Researcher: The target is a bacterial four-helix bundle protein: MQKFDLEDRTTEFAKRVIRLCKAVPKNSMNNRLIGQVVGSAGSVGANYREANDSLGKKDFVHRLKISRKESKEAIHWLELIAEANPELKTRMNDLFNEAKELRNILSAIIKKVEK

The starting design is a 73-residue minibinder: MNEREEKIADLLARLIAKSPGEAKAVSVNLLDELVTGDNDPEYLERNMARMRRVFAGTPLEAEAERVLELLEQ

Folding the sequences together gives this model.
Amino acid sequence: MQKFDLEDRTTEFAKRVIRLCKAVPKNSMNNRLIGQVVGSAGSVGANYREANDSLGKKDFVHRLKISRKESKEAIHWLELIAEANPELKTRMNDLFNEAKELRNILSAIIKKVEK
Amino acid sequence: MNEREEKIADLLARLIAKSPGEAKAVSVNLLDELVTGDNDPEYLERNMARMRRVFAGTPLEAEAERVLELLEQ
Repeated sequence: MQKFDLEDRTTEFAKRVIRLCKAVPKNSMNNRLIGQVVGSAGSVGANYREANDSLGKKDFVHRLKISRKESKEAIHWLELIAEANPELKTRMNDLFNEAKELRNILSAIIKKVEK
Repeated sequence: MNEREEKIADLLARLIAKSPGEAKAVSVNLLDELVTGDNDPEYLERNMARMRRVFAGTPLEAEAERVLELLEQ
């Protein structure tokens, strides 16, 4: 088995984003995009961990929704990085899929708990 | 998800709402497995063992054991 617990999975996602960003050419446009995606990717796990430390249903759902928002923002920034750097696009496919899977997982958990 | 899986998911959602810290996290991990439809027996077994350990002696132990019983079917 190589499946991470969800806390570790969100950390691994952020690490993979950091590794991608190390491969992105350094210029003023890319430097802005890198800053945005690293922030969003790191915030997915940070907010997920805060959700697990929360008390009660309302606080948990609130924090999980923030984590999901950050995953959606990470997808957006990854799309912009791919546009600015087409040579990285194929390399980014698995990372795109992981960001979307995290969004979908968080959405499904929110939906189930919020009821 | 089938009817059994929906029942498990509902129980897990209640455990998530009532539990703090590690108890909440393990309950989320098991819900993750159900909602993704992954078939990873090692991940499932690891988190089921963790749930049994973490909820032992707590007011929610009986609810956690019900989840575990349904998962083992």

Where do they meet?

Modeller: The binder's first two helices cover a largely nonpolar patch formed by target Tyr48, Phe60, Ile105, Ala108, Ile109 and Val113, with target Asn52, Lys57 and Lys112 alongside. Its second and third helices engage target Lys3, Asp5 and Leu6 near the N-terminus. Every structure and change in binding described here is a prediction, not a measurement.

Researcher: Each round builds on the baseline, the best design so far. What does Tyr43Trp do?

Modeller: Binder Tyr43, in helix 3, rests against target Lys3. The replacement is predicted to be very damaging, and no reliable binding arrangement emerges. The larger ring may not fit there.

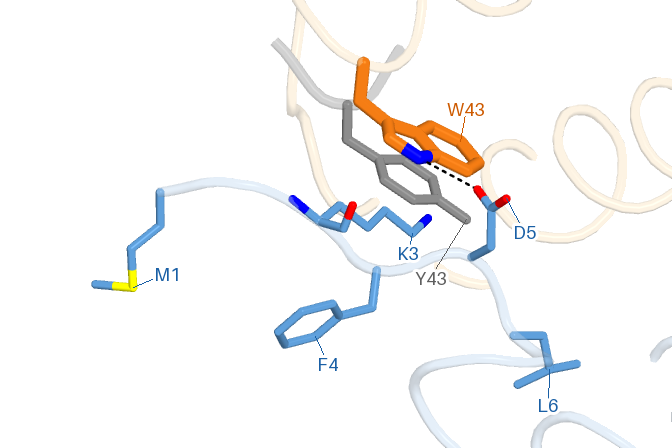
Tyr43Trp near target Lys3 and Phe4, with the old side chain gray, the new one orange and target residues blue. Dashes in these pictures mark polar contacts in a single prediction; a bond that most other predictions lack is treated as absent in the text.

Researcher: And Val35Leu/Tyr43Trp?

Modeller: This also changes binder Val35, which touches target Ala108 from helix 2. The predicted effect is negative, though less severe than with tryptophan alone. Leucine might compensate partly, but the complex is too uncertain to show how.

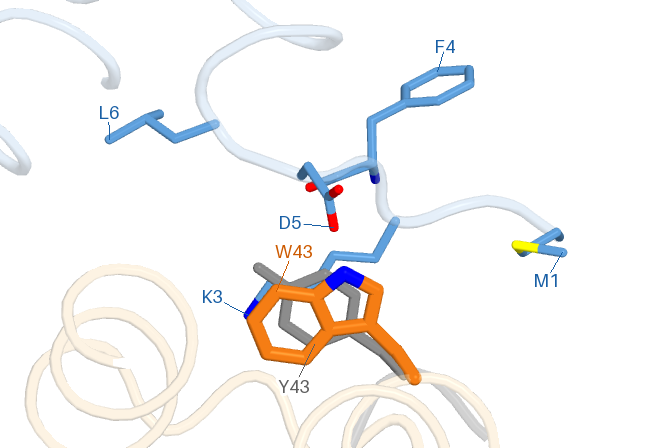
Tyr43Trp with target Met1 and Lys3 through Leu6.

Researcher: What about Asp10Tyr/Glu42Ile?

Modeller: Binder Asp10, in helix 1, forms a salt bridge with target Lys112, while Glu42, in helix 3, grazes target Met1. The pair is expected to reduce affinity sharply, and the new contacts are unclear. Losing the charge pair is a plausible cause, but neither replacement is isolated.

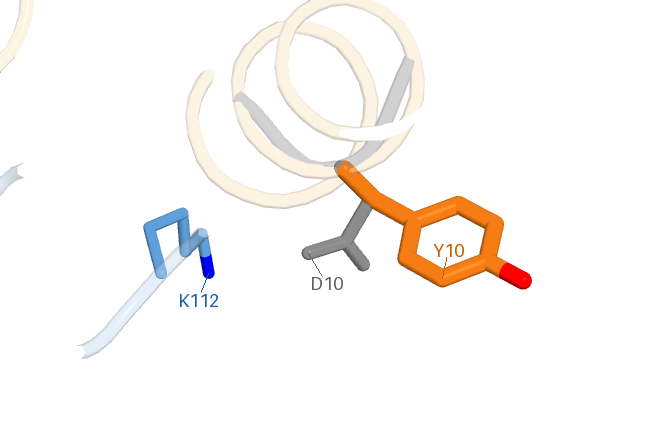
Asp10Tyr beside target Lys112, overlaid on the earlier design's pose.

Researcher: How does Pro20Leu/Tyr43Arg fare?

Modeller: Binder Pro20, in a loop, brushes target Asn52, and Tyr43 lies against target Lys3. Together the replacements are predicted to be very harmful, leaving no dependable placement. An altered loop shape or a positive charge beside the lysine could contribute.

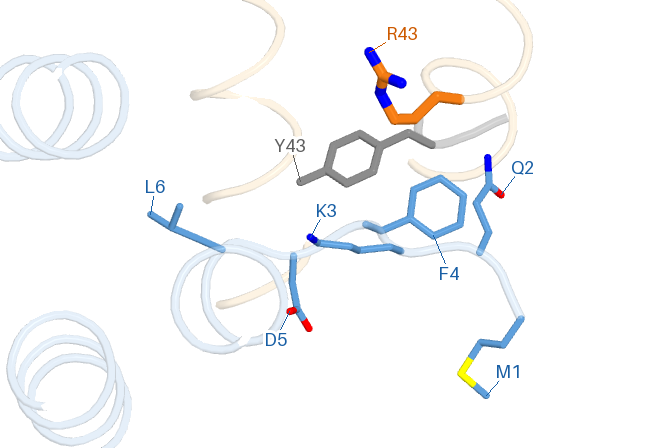
Tyr43Arg with target Met1 through Leu6.

Researcher: And Tyr43Arg alone?

Modeller: Only the ring against target Lys3 is replaced. The predicted effect is negative, but milder, suggesting that Pro20Leu adds its own cost. The geometry remains uncertain, though repulsion between arginine and lysine would make sense.

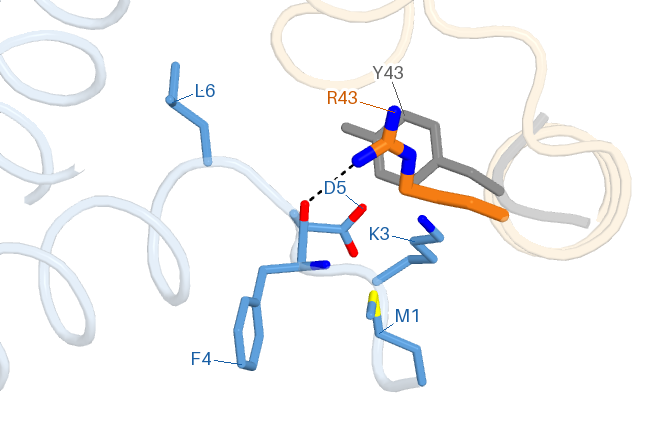
Tyr43Arg near target Lys3, Phe4 and Asp5.

Researcher: What about Tyr43Phe?

Modeller: This removes just the hydroxyl from the ring beside target Lys3. It is expected to enhance affinity greatly and becomes the baseline. Phe43 contacts both target Lys3 and Phe4. Binder Thr36 gains a hydrogen bond to that lysine, Asp40 gains one to its backbone, and Asp38 settles against it. A compact, nonpolar ring apparently lets this region fit more closely.

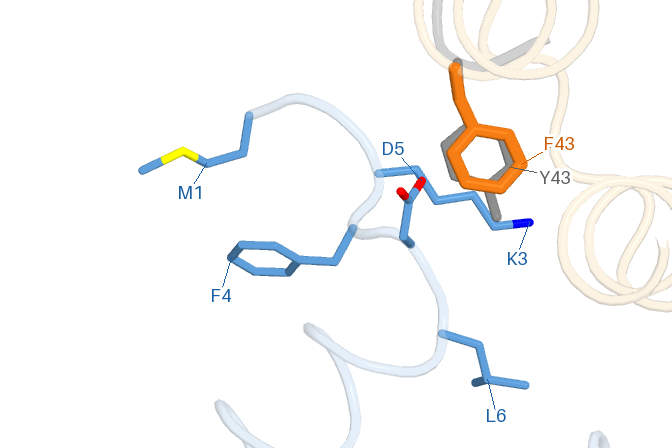
Tyr43Phe near target Lys3 and Phe4.

Researcher: With Phe43 in place, what does Leu31Val do?

Modeller: Binder Leu31, in helix 2, nestles against target Ile109 and Lys112. The predicted effect is strongly negative, with no trustworthy complex. Valine is shorter and less suited to helices, so it may leave this patch poorly covered.

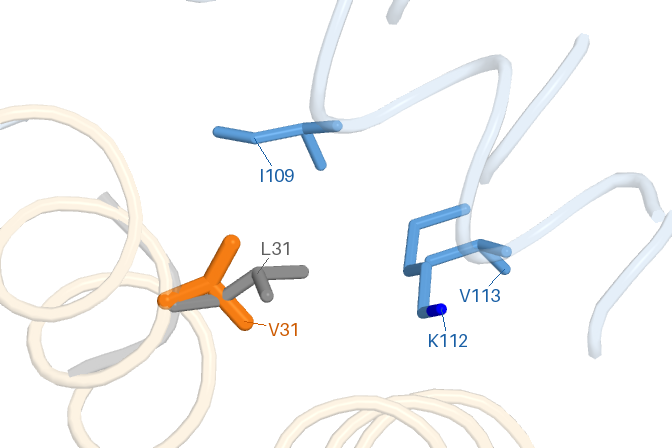
Leu31Val on the earlier design's pose, with target Ile109, Lys112 and Val113.

Researcher: And Asn29Lys?

Modeller: Binder Asn29, in helix 2, touches target Asp5 and hydrogen-bonds to the backbone of target Leu6. Lysine is predicted to be highly damaging. Its contacts are unresolved, but it probably cannot reproduce the short amide's backbone bond, whatever attraction Asp5 offers.

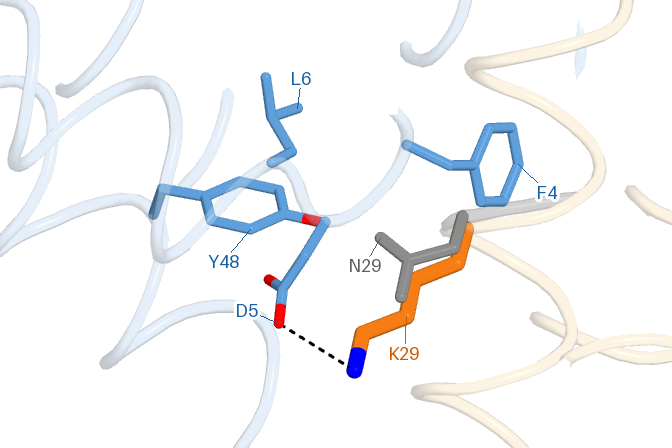
Asn29Lys among target Phe4, Asp5, Leu6 and Tyr48.

Researcher: What happens with Glu33Lys?

Modeller: Binder Glu33, in helix 2, makes a salt bridge with target Lys3. Reversing its charge is expected to reduce affinity greatly. No clear arrangement emerges, plausibly because attraction turns into repulsion.

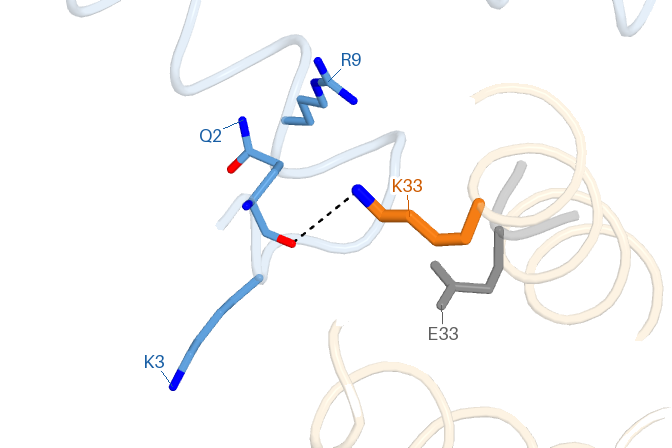
Glu33Lys near target Gln2, Lys3 and Arg9.

Researcher: And Ala17Gly?

Modeller: Binder Ala17, in helix 1, leans on target Lys57. The replacement is predicted to be tolerated, with essentially no change, so the baseline stays. Glycine only skims target Gly56 and Lys57, suggesting that the methyl contact matters little.

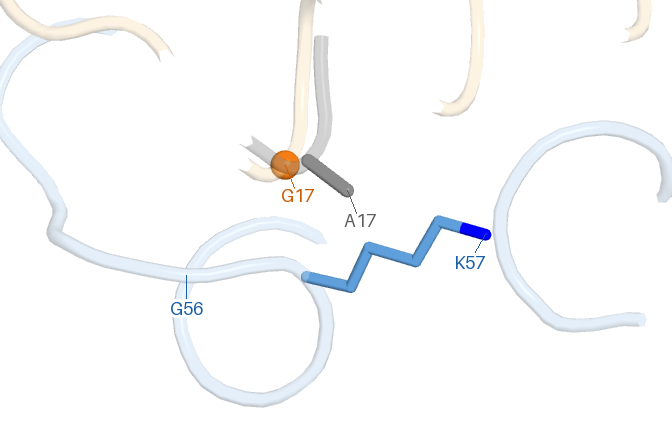
Ala17Gly beside target Gly56 and Lys57.

Researcher: What about Asn29Phe?

Modeller: A ring replaces the amide that meets target Asp5 and the Leu6 backbone. This is predicted to be very harmful, and the binder cannot be placed reliably. As with lysine, losing a small, well-positioned hydrogen-bonding group is the likely problem.

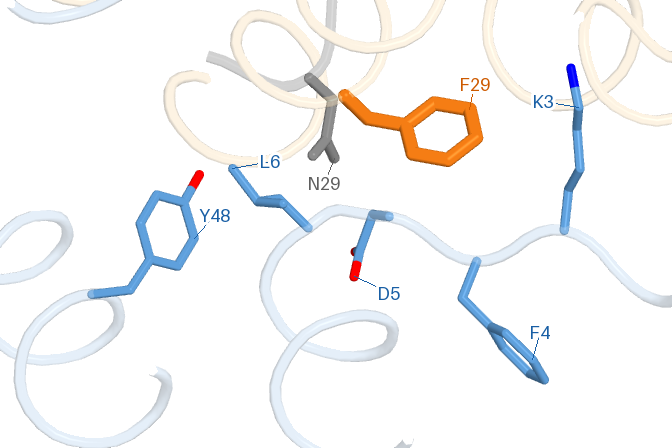
Asn29Phe near target Asp5, Leu6 and Tyr48.

Researcher: How does Lys24Gln fare?

Modeller: Binder Lys24, in helix 2, lies along target Asn52 and Phe60. Glutamine is expected to reduce affinity. It keeps both contacts and adds a hydrogen bond to the Asn52 backbone, so the contacts do not explain the result. The lost positive charge may matter.

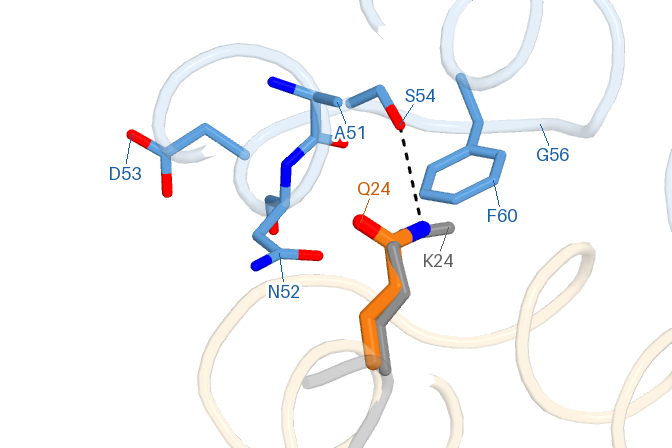
Lys24Gln near target Asn52, Asp53 and Phe60.

Researcher: And Ala9Arg/Lys24Pro?

Modeller: Binder Ala9, in helix 1, touches target Lys112, while Lys24 meets target Asn52 and Phe60. The predicted effect is strongly negative, without a credible bound structure. Proline could distort helix 2 and arginine could repel Lys112, but their contributions cannot be separated.

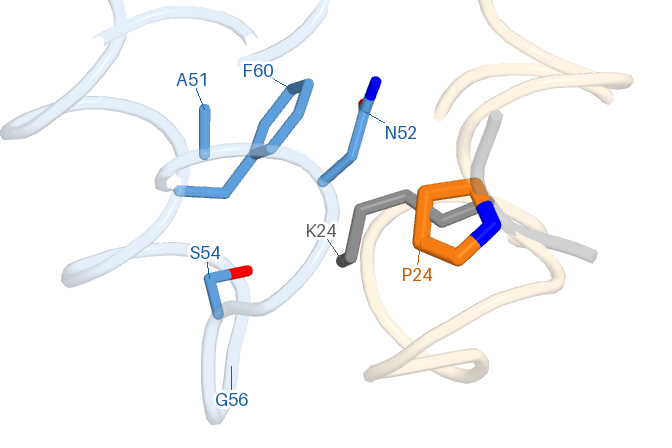
Lys24Pro near target Asn52 and Phe60.

Researcher: What does Lys24Arg do?

Modeller: It keeps the positive charge of the lysine beside target Asn52 and Phe60. It is predicted to be highly advantageous and joins Phe43 in the baseline. Arg24 retains both contacts and hydrogen-bonds to the backbones of target Ala51, Asn52 and Ser54. Its guanidinium group probably suits the carbonyls exposed where the target helix ends.

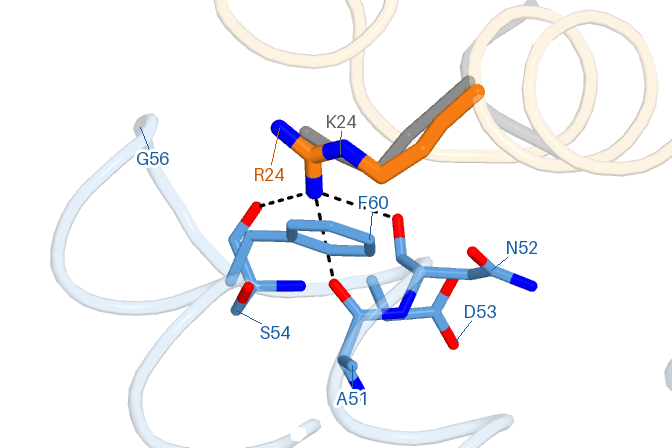
Lys24Arg with target Ala51, Asn52, Ser54 and Phe60.

Researcher: What about Leu31Val on this baseline?

Modeller: It again shortens the side chain against target Ile109 and Lys112. The replacement is still predicted to be very damaging, with no settled placement. Arg24 apparently cannot make up for losing leucine's reach.

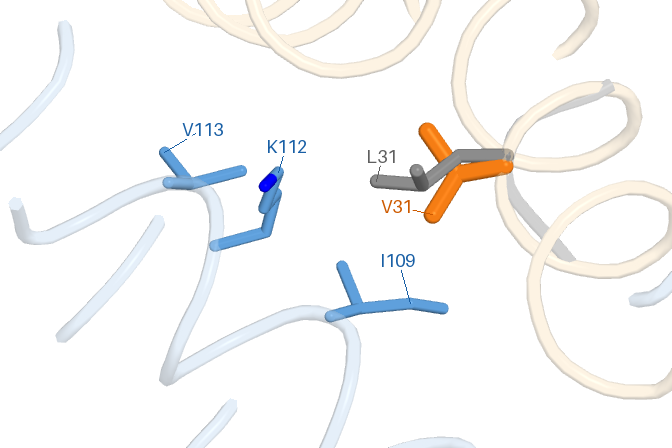
Leu31Val overlaid on the earlier design's pose, beside target Ile109, Lys112 and Val113.

Researcher: And Arg24Met?

Modeller: Binder Arg24 bonds to the target backbone around Asn52 and touches Phe60. Methionine is expected to reduce affinity sharply. Its position is uncertain, but its side chain cannot donate hydrogen bonds, suggesting that nonpolar contact alone is insufficient here.

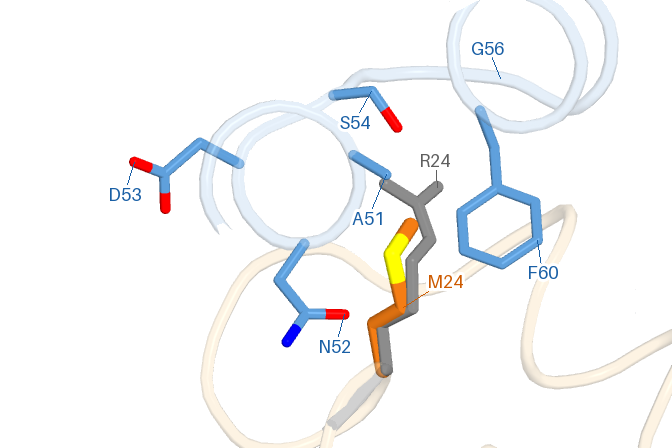
Arg24Met with target Ala51, Asn52, Ser54 and Phe60.

Researcher: What happens with Ala17Gly/Asp32Tyr?

Modeller: Binder Ala17 touches target Lys57, and Asp32, in helix 2, has a salt bridge with target Lys3. The predicted effect is positive, and both replacements enter the baseline. Gly17 makes only glancing contact with target Gly56 and Lys57. Tyr32 lies against target Lys3, Leu6 and Ile105 and hydrogen-bonds to target Arg9, although the salt bridge and binder Asp40's bond to the Lys3 backbone are lost. Since Ala17Gly alone appears neutral on an earlier baseline, tyrosine's broader contact probably supplies the gain.

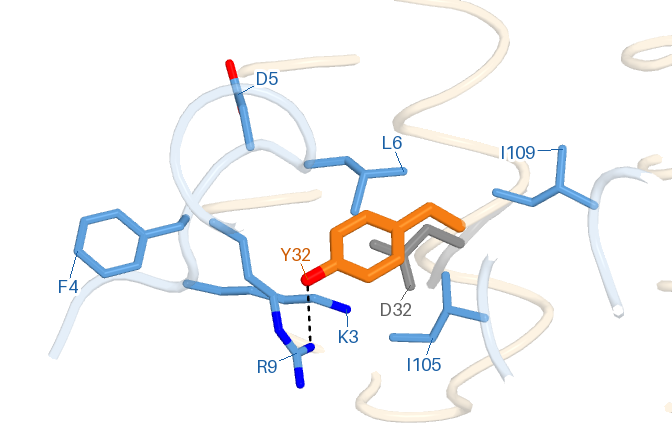
Asp32Tyr among target Lys3, Leu6, Arg9 and Ile105.

Researcher: And Glu42Gln?

Modeller: Binder Glu42, in helix 3, now just reaches target Gln2. The replacement is predicted to be harmless but makes no real difference, so the baseline stands. Glutamine has the same faint contact, suggesting that charge matters little at this edge.

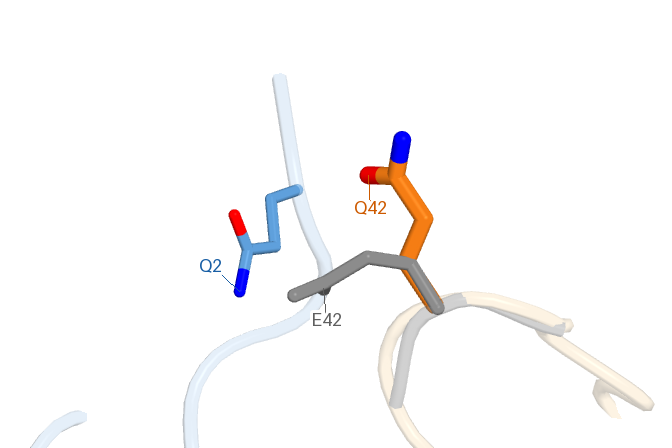
Glu42Gln beside target Gln2.

Researcher: Which design is best overall?

Modeller: The one carrying Ala17Gly/Lys24Arg/Asp32Tyr/Tyr43Phe, which has a confidently modelled interface and is predicted to bind far better than the start: MNEREEKIADLLARLIGKSPGEARAVSVNLLYELVTGDNDPEFLERNMARMRRVFAGTPLEAEAERVLELLEQ

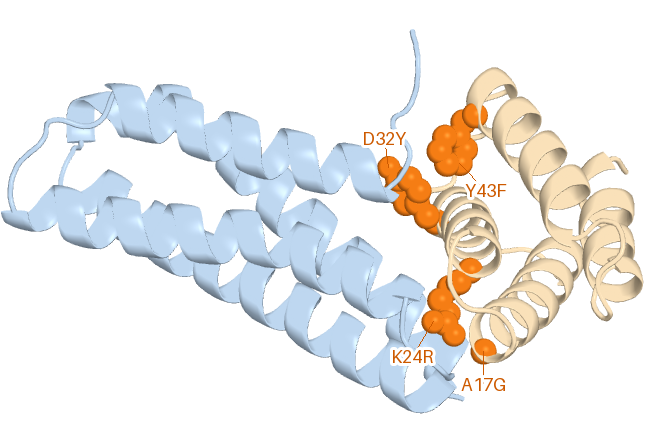
The final complex, with the target pale blue, the binder pale orange and side chains that differ from the start as orange spheres.

Researcher: What does this target want from a binder?

Modeller: The predictions favor arginine at binder position 24 to bond with the target backbone around Asn52, phenylalanine at 43 against target Lys3 and Phe4, and probably tyrosine at 32 to cover target Leu6 and Ile105 while reaching Arg9. They also favor keeping binder Leu31 for nonpolar contact, Asn29 for its backbone hydrogen bond and Glu33 opposite target Lys3. Keeping Asp10 opposite target Lys112 has weaker support.

Binder positions 17 and 42 tolerate the modest changes tried. The predictions argue against tryptophan or arginine at 43, valine at 31, lysine or phenylalanine at 29, a positive charge at 33, and uncharged residues such as glutamine or methionine at 24.